Substitution variants of a nanobody against a bacterial DUF4325 domain-containing protein

The target was a bacterial DUF4325 domain-containing protein.

Target sequence: MRIELKKFGNNLSSRPAGKEAYLSARAYILPKDKNEKVEIDFTGVDVLTPSWADEFLTPIKKEFGDNLVLLPSNNVTIKSTLEFLEEIK

Starting nanobody sequence: EVQLVESGGGLVQPGRSLTLSCAASGSISSLNGMGWYRQAPGKQRELVAAIMLDYAAYADSVKGRFTISRDNAKNSIYLQMNSLRPEDTALYYCARRDVGIYSLRYWGQGTQVTVSS

All structures and effects described here were computed predictions, untested by experiment.

The predicted effect of M52S/V99Y on affinity was strongly detrimental relative to the reference (the best design so far, initially the starting nanobody). In the reference, M52 of CDR2 lay against target P50, S80, T81 and F84, and V99 of CDR3 against target V76. The variant could not be placed reliably. Serine was probably too small to replace methionine, although the swaps were not separated.

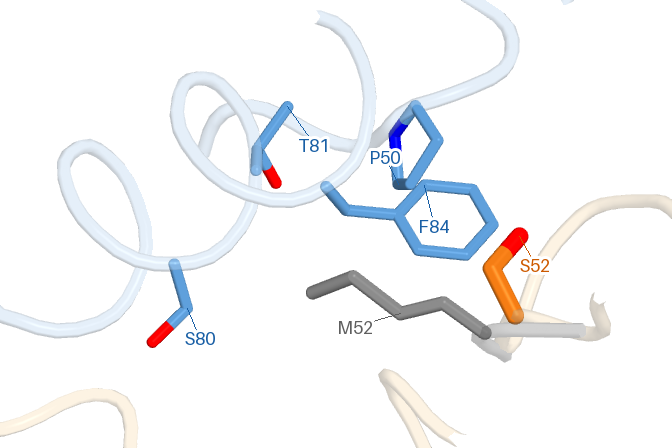
M52S overlaid on the reference pose near target P50, S80, T81 and F84, with the old side chain gray, the new one orange and target residues blue. Only one of the repeated predictions is pictured each time, with dashes for its possible hydrogen bonds; the text goes by what most predictions agree on, which may be fewer bonds.

The L31S/A50E variant showed greatly reduced predicted binding and no dependable binding geometry. L31 of CDR1 had only grazed target T77 and S80, whereas A50 of CDR2 had rested on target F84. A larger, charged glutamate beside that aromatic ring was the likelier cause.

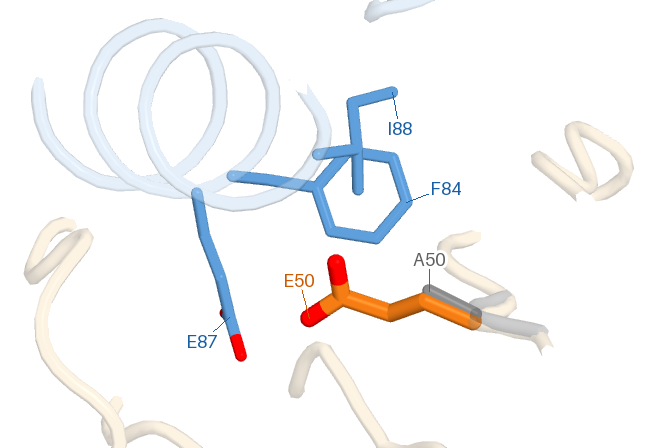
A50E overlaid on the reference pose, with target F84, E87 and I88.

Under G33L/Y102R/R105K, predicted affinity held steady, and the swaps were not kept. Leucine at CDR1 position 33 turned a marginal contact with target F84 into packing against F84 and E87, while binder Y55 lost contact with target R15. In CDR3, position 102 made no lasting contact either way, and K105 preserved the salt bridge to target E87.

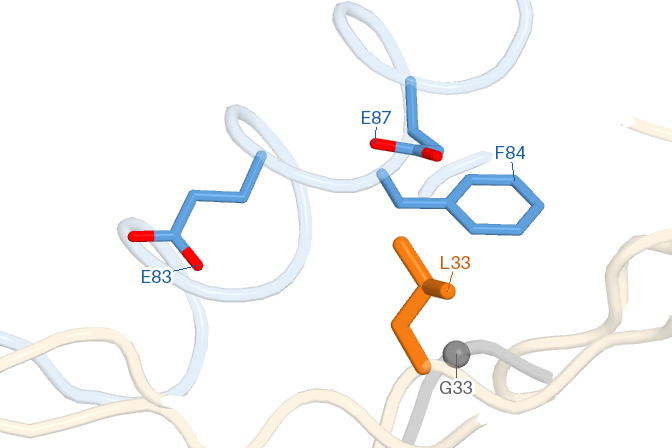
G33L with target E83, F84 and E87.

The L53Y variant, modelled in complex with the target, appeared to be a stronger binder and became the reference. Both side chains at this CDR2 position lay against target T49 and P50. With the partners unchanged, the gain may have reflected a better fit, since aromatic rings stack well on proline.

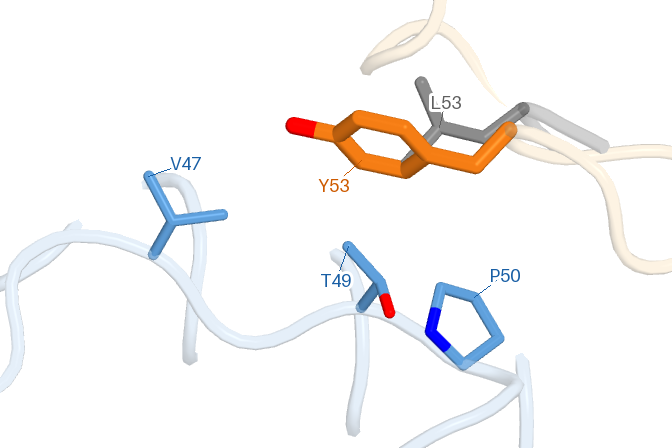
L53Y with target V47, T49 and P50.

For V99H/Y102S, no effect on affinity was expected, and the reference was retained. Histidine met target V76 as valine had, and binder position 102 remained at the fringe of target E83.

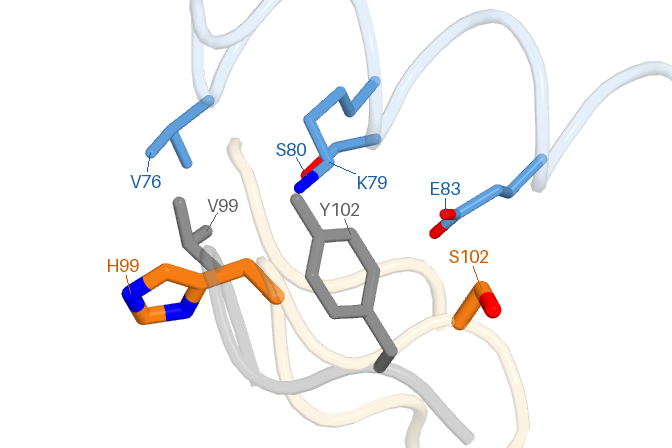
V99H/Y102S with target V76, K79, S80 and E83.

The Y55L variant showed reduced binding in the model. Y55 of CDR2 had contacted target R15, P50, D54, F84 and I88 and formed a hydrogen bond to target D54. Leucine, shorter and without a hydroxyl, reached only target P50 and F84, which plausibly explained the loss.

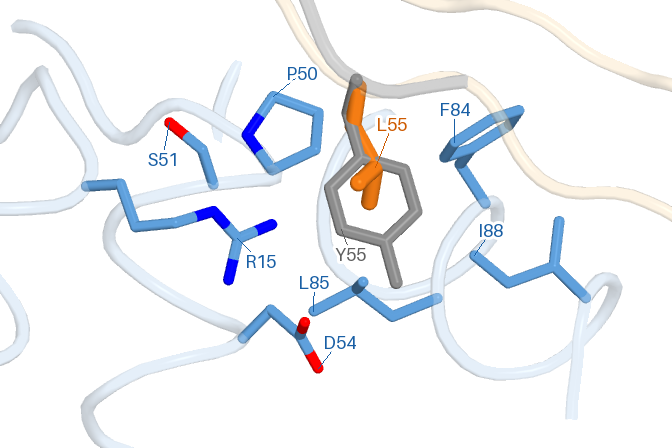
Y55L with target R15, P50, D54, F84 and I88.

Under I51Y/Y55G/Y102D, predicted affinity fell sharply, and no reliable complex emerged. I51 of CDR2 had only brushed target F84, as binder Y102 had target E83. Removal of the binder's Y55 ring probably contributed, perhaps compounded by added bulk at 51 and a negative charge near the target glutamate.

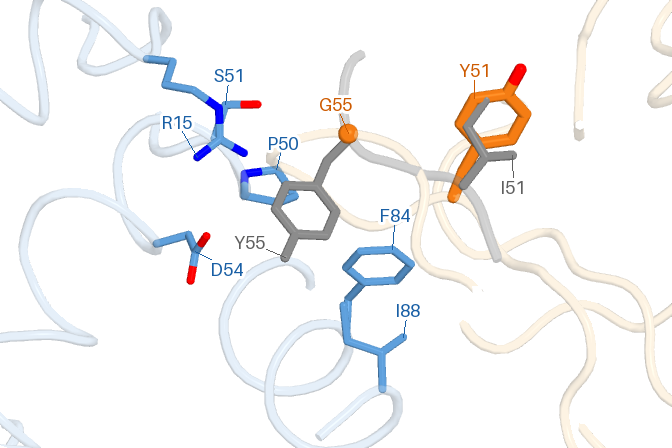
I51Y/Y55G overlaid on the reference pose, with target R15, P50, D54, F84 and I88.

The I51A/Y55L/G100L variant was modelled as a much weaker binder, with an uncertain orientation. The drop exceeded that of Y55L alone, implicating at least one other swap. Binder I51 had been marginal to target F84, and G100 of CDR3 to target V76 and S80, so these residues may have mattered more for the nanobody's own shape.

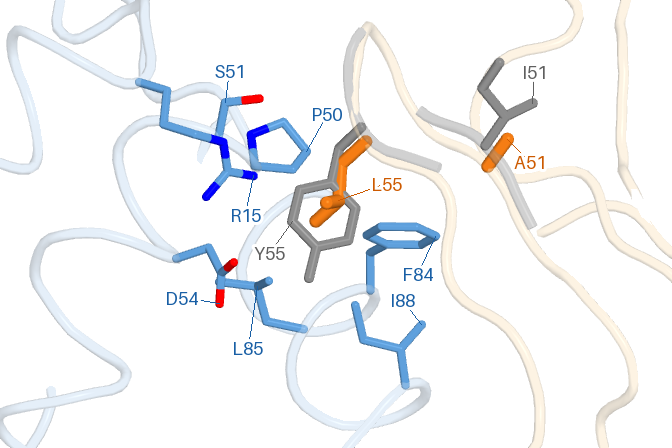
I51A/Y55L with target R15, P50, D54, F84 and I88.

The computed effect of L31N/L104R on affinity was beneficial, and both swaps entered the reference. Binder L31 had packed against target T77, whereas N31 only skimmed target T77 and S80. Position 104 of CDR3 had no persistent contact before or after. The contacts did not explain the gain.

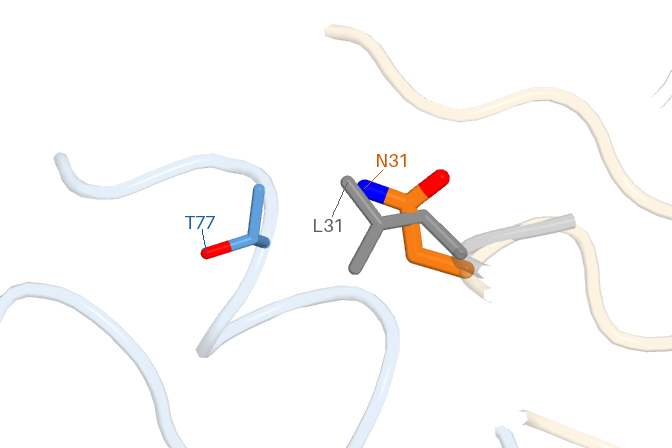
L31N with target T77.

The A50D/I51L/Y53F variant showed much poorer predicted binding and could not be positioned with confidence. In the reference, binder A50 sat against target F84, I51 lightly touched the same ring, and Y53 covered target T49 and P50. As in the A50E-containing variant, an acid beside a hydrophobic surface seemed the likeliest cause, though it was not tested alone.

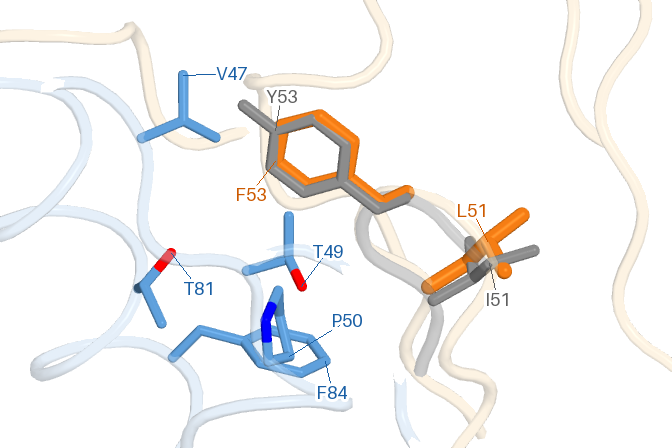
I51L/Y53F with target T49, P50, T81 and F84.

Under Y53L, modelled affinity went down, mirroring the earlier result for L53Y. Leucine retained target T49 but no longer packed against target P50, consistent with a flat ring covering this patch better.

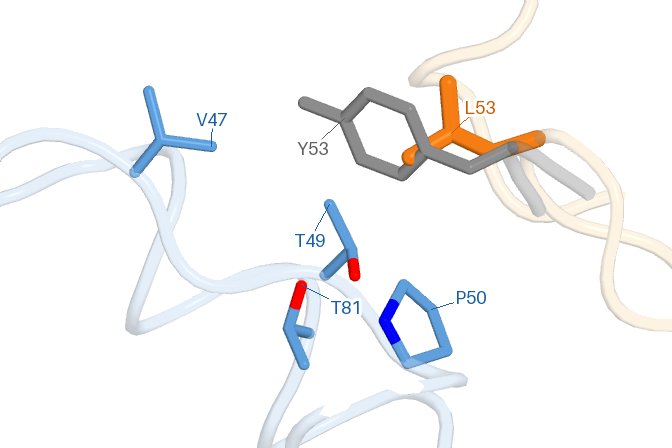
Y53L with target V47, T49, P50 and T81.

The N31L/I51V/Y53L variant appeared to be a weaker binder in the modelled complex. Binder L31 regained packing against target T77, and V51 stayed marginal to target F84. Y53L could have accounted for the decline. Here leucine reached both target T49 and P50, suggesting that tyrosine's advantage lay in the quality of the contact.

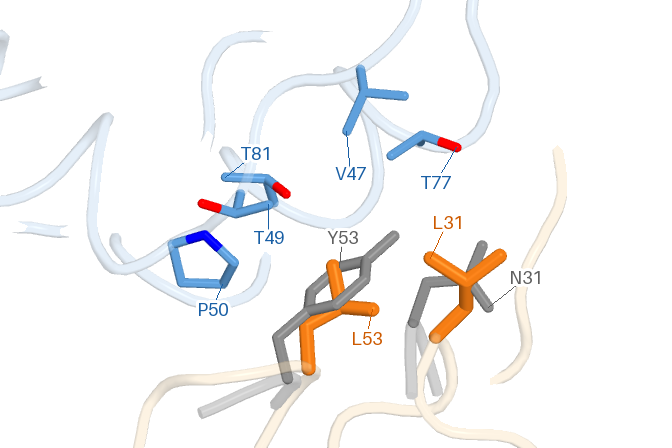
N31L/Y53L with target T49, P50 and T77.

The predicted effect of R97I/V99Y/Y102S was beneficial, and this CDR3 variant became the reference. I97 gave up the salt bridge to target E87 and, like position 102, had no lasting contact. Whereas V99 had touched target V76, Y99 lay along the target helix at S80, E83, F84 and E87, with a backbone hydrogen bond to S80 and a hydrogen bond to E87.

Elsewhere in the binder, G100 gained a backbone hydrogen bond to target E83, I101 reached target V76, Y55 reached target L85, and M52 lost target T81. Removing the long arginine may have made room for the tyrosine, but no swap was isolated, and V99Y had fared poorly alongside M52S.

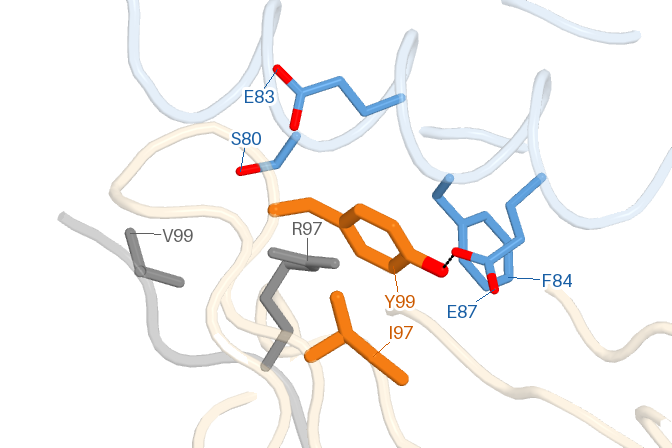
R97I/V99Y with target S80, E83, F84 and E87, the old binder overlaid on the new pose.

The N31L variant showed essentially unchanged predicted binding and was not adopted. Leucine exchanged a glancing contact with target S80 for packing against target T77, while binder S103 lost its hydrogen bond to target E83. The earlier benefit of L31N/L104R may therefore have come from R104 or depended on the earlier CDR3.

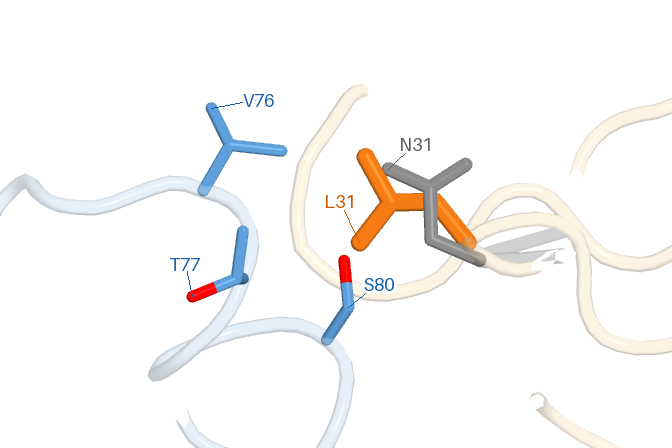
N31L with target V76, T77 and S80.

Under M52R/Y53L/I97R, computed affinity dropped steeply. Binder R52 kept target S80 and F84 and hydrogen-bonded to target T81 but lost target P50, and binder L53 lost target T49. Binder R97 formed salt bridges to target E83 and E87, and binder D54 gained a backbone hydrogen bond to target S51. However, framework Y37 lost its hydrogen bond to target E87, and binder Y99 lost its packing there and its backbone hydrogen bond to target S80. The new polar contacts apparently did not offset these losses.

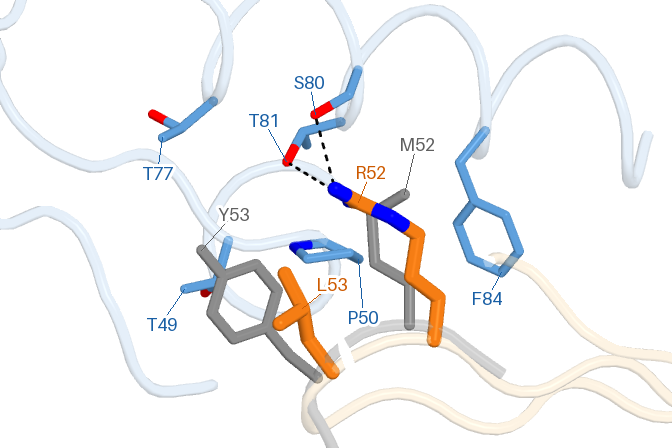
M52R/Y53L with target T49, P50, S80, T81 and F84.

The Y55E/R105Y variant was modelled as a far weaker binder, with no well-defined complex. Glutamate removed the ring that had spanned target R15, P50, D54, F84, L85 and I88, and may have been repelled by target D54. Tyrosine at binder position 105 could not maintain the salt bridge to target E87. Either swap might have been costly.

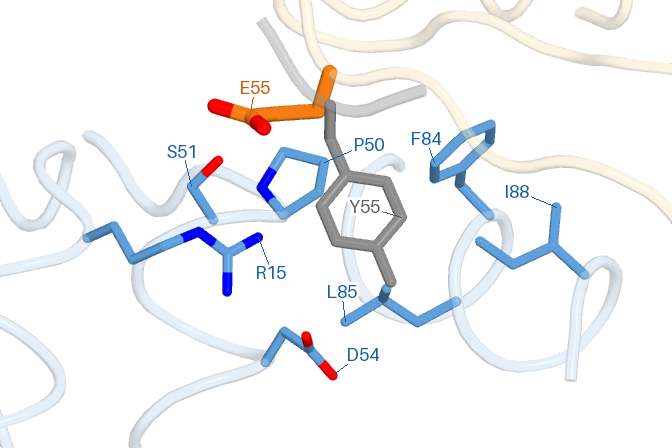
Y55E overlaid on the reference pose, with target R15, P50, D54, F84, L85 and I88.

The expected effect of Y53Q on affinity was detrimental. Glutamine scarcely reached target T49 and P50, although binder M52 gained contact with target T81 and binder Y55 with target S51. A flexible polar side chain seemed a poor substitute for the ring.

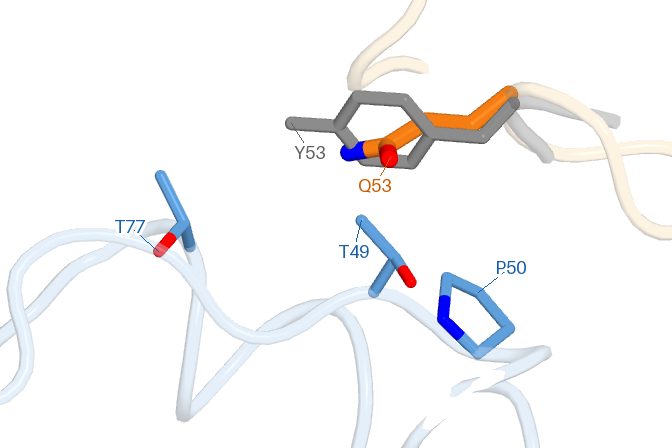
Y53Q with target T49, P50 and T77.

The D54G/Y55F/G100P variant showed greatly reduced predicted binding. In CDR2, G54 lost the hydrogen bond to target S51, and F55 kept the tyrosine's packing but not its hydrogen bond to target D54. Binder P100, lacking an amide hydrogen, touched target K79 and no longer formed the backbone hydrogen bond to target E83. Binder Y99 also lost packing against target E87, I101 lost target V76, and S103 lost its bond to target E83. Together these changes suggested that the hydrogen bonds and CDR3 shape mattered, without singling out a swap.

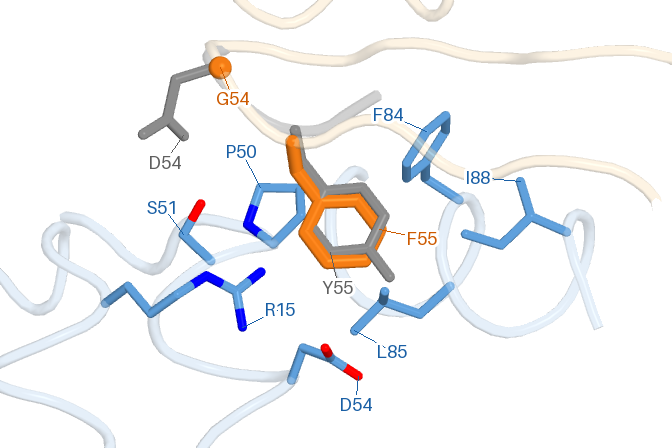
D54G/Y55F with target R15, P50, S51, D54 and F84.

The best design overall carried L31N/L53Y/R97I/V99Y/Y102S/L104R. It was predicted to bind far better than the starting nanobody, with moderate confidence in the modelled interface.

Final sequence: EVQLVESGGGLVQPGRSLTLSCAASGSISSNNGMGWYRQAPGKQRELVAAIMYDYAAYADSVKGRFTISRDNAKNSIYLQMNSLRPEDTALYYCARIDYGISSRRYWGQGTQVTVSS

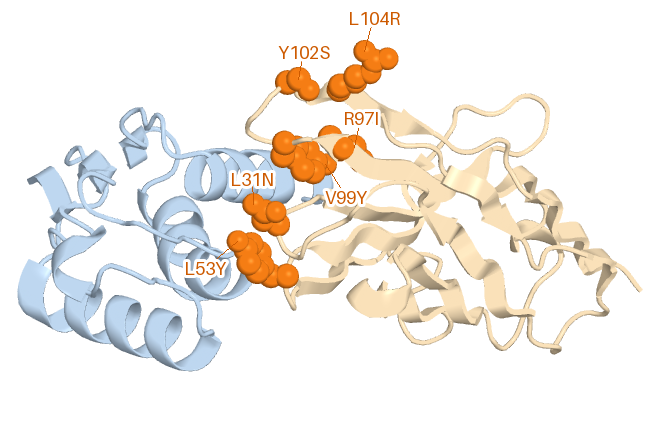
The final complex, with the target pale blue, the binder pale orange and side chains that differ from the start as orange spheres.

Overall, the predictions favored a binder that covered target P50 and the helical face around target F84 with hydrophobic and aromatic side chains while hydrogen-bonding to nearby acids. In CDR2, this meant a small nonpolar residue at 50, methionine at 52 and tyrosines at 53 and 55, with binder D54 bonded to target S51. In CDR3, it meant tyrosine at 99 together with isoleucine at 97, G100 and S103 bonded to target E83, I101 against target V76, and a positive charge at 105 for target E87. Binder Y37 also engaged target E87, while binder L47 and A57 covered target I88.

Single swaps argued directly against leucine or glutamine at binder position 53 and leucine at 55. On the less direct evidence of combined swaps, the predictions also disfavored acids at 50, serine or arginine at 52, other replacements of Y55, glycine at 54, and leucine or proline at 100.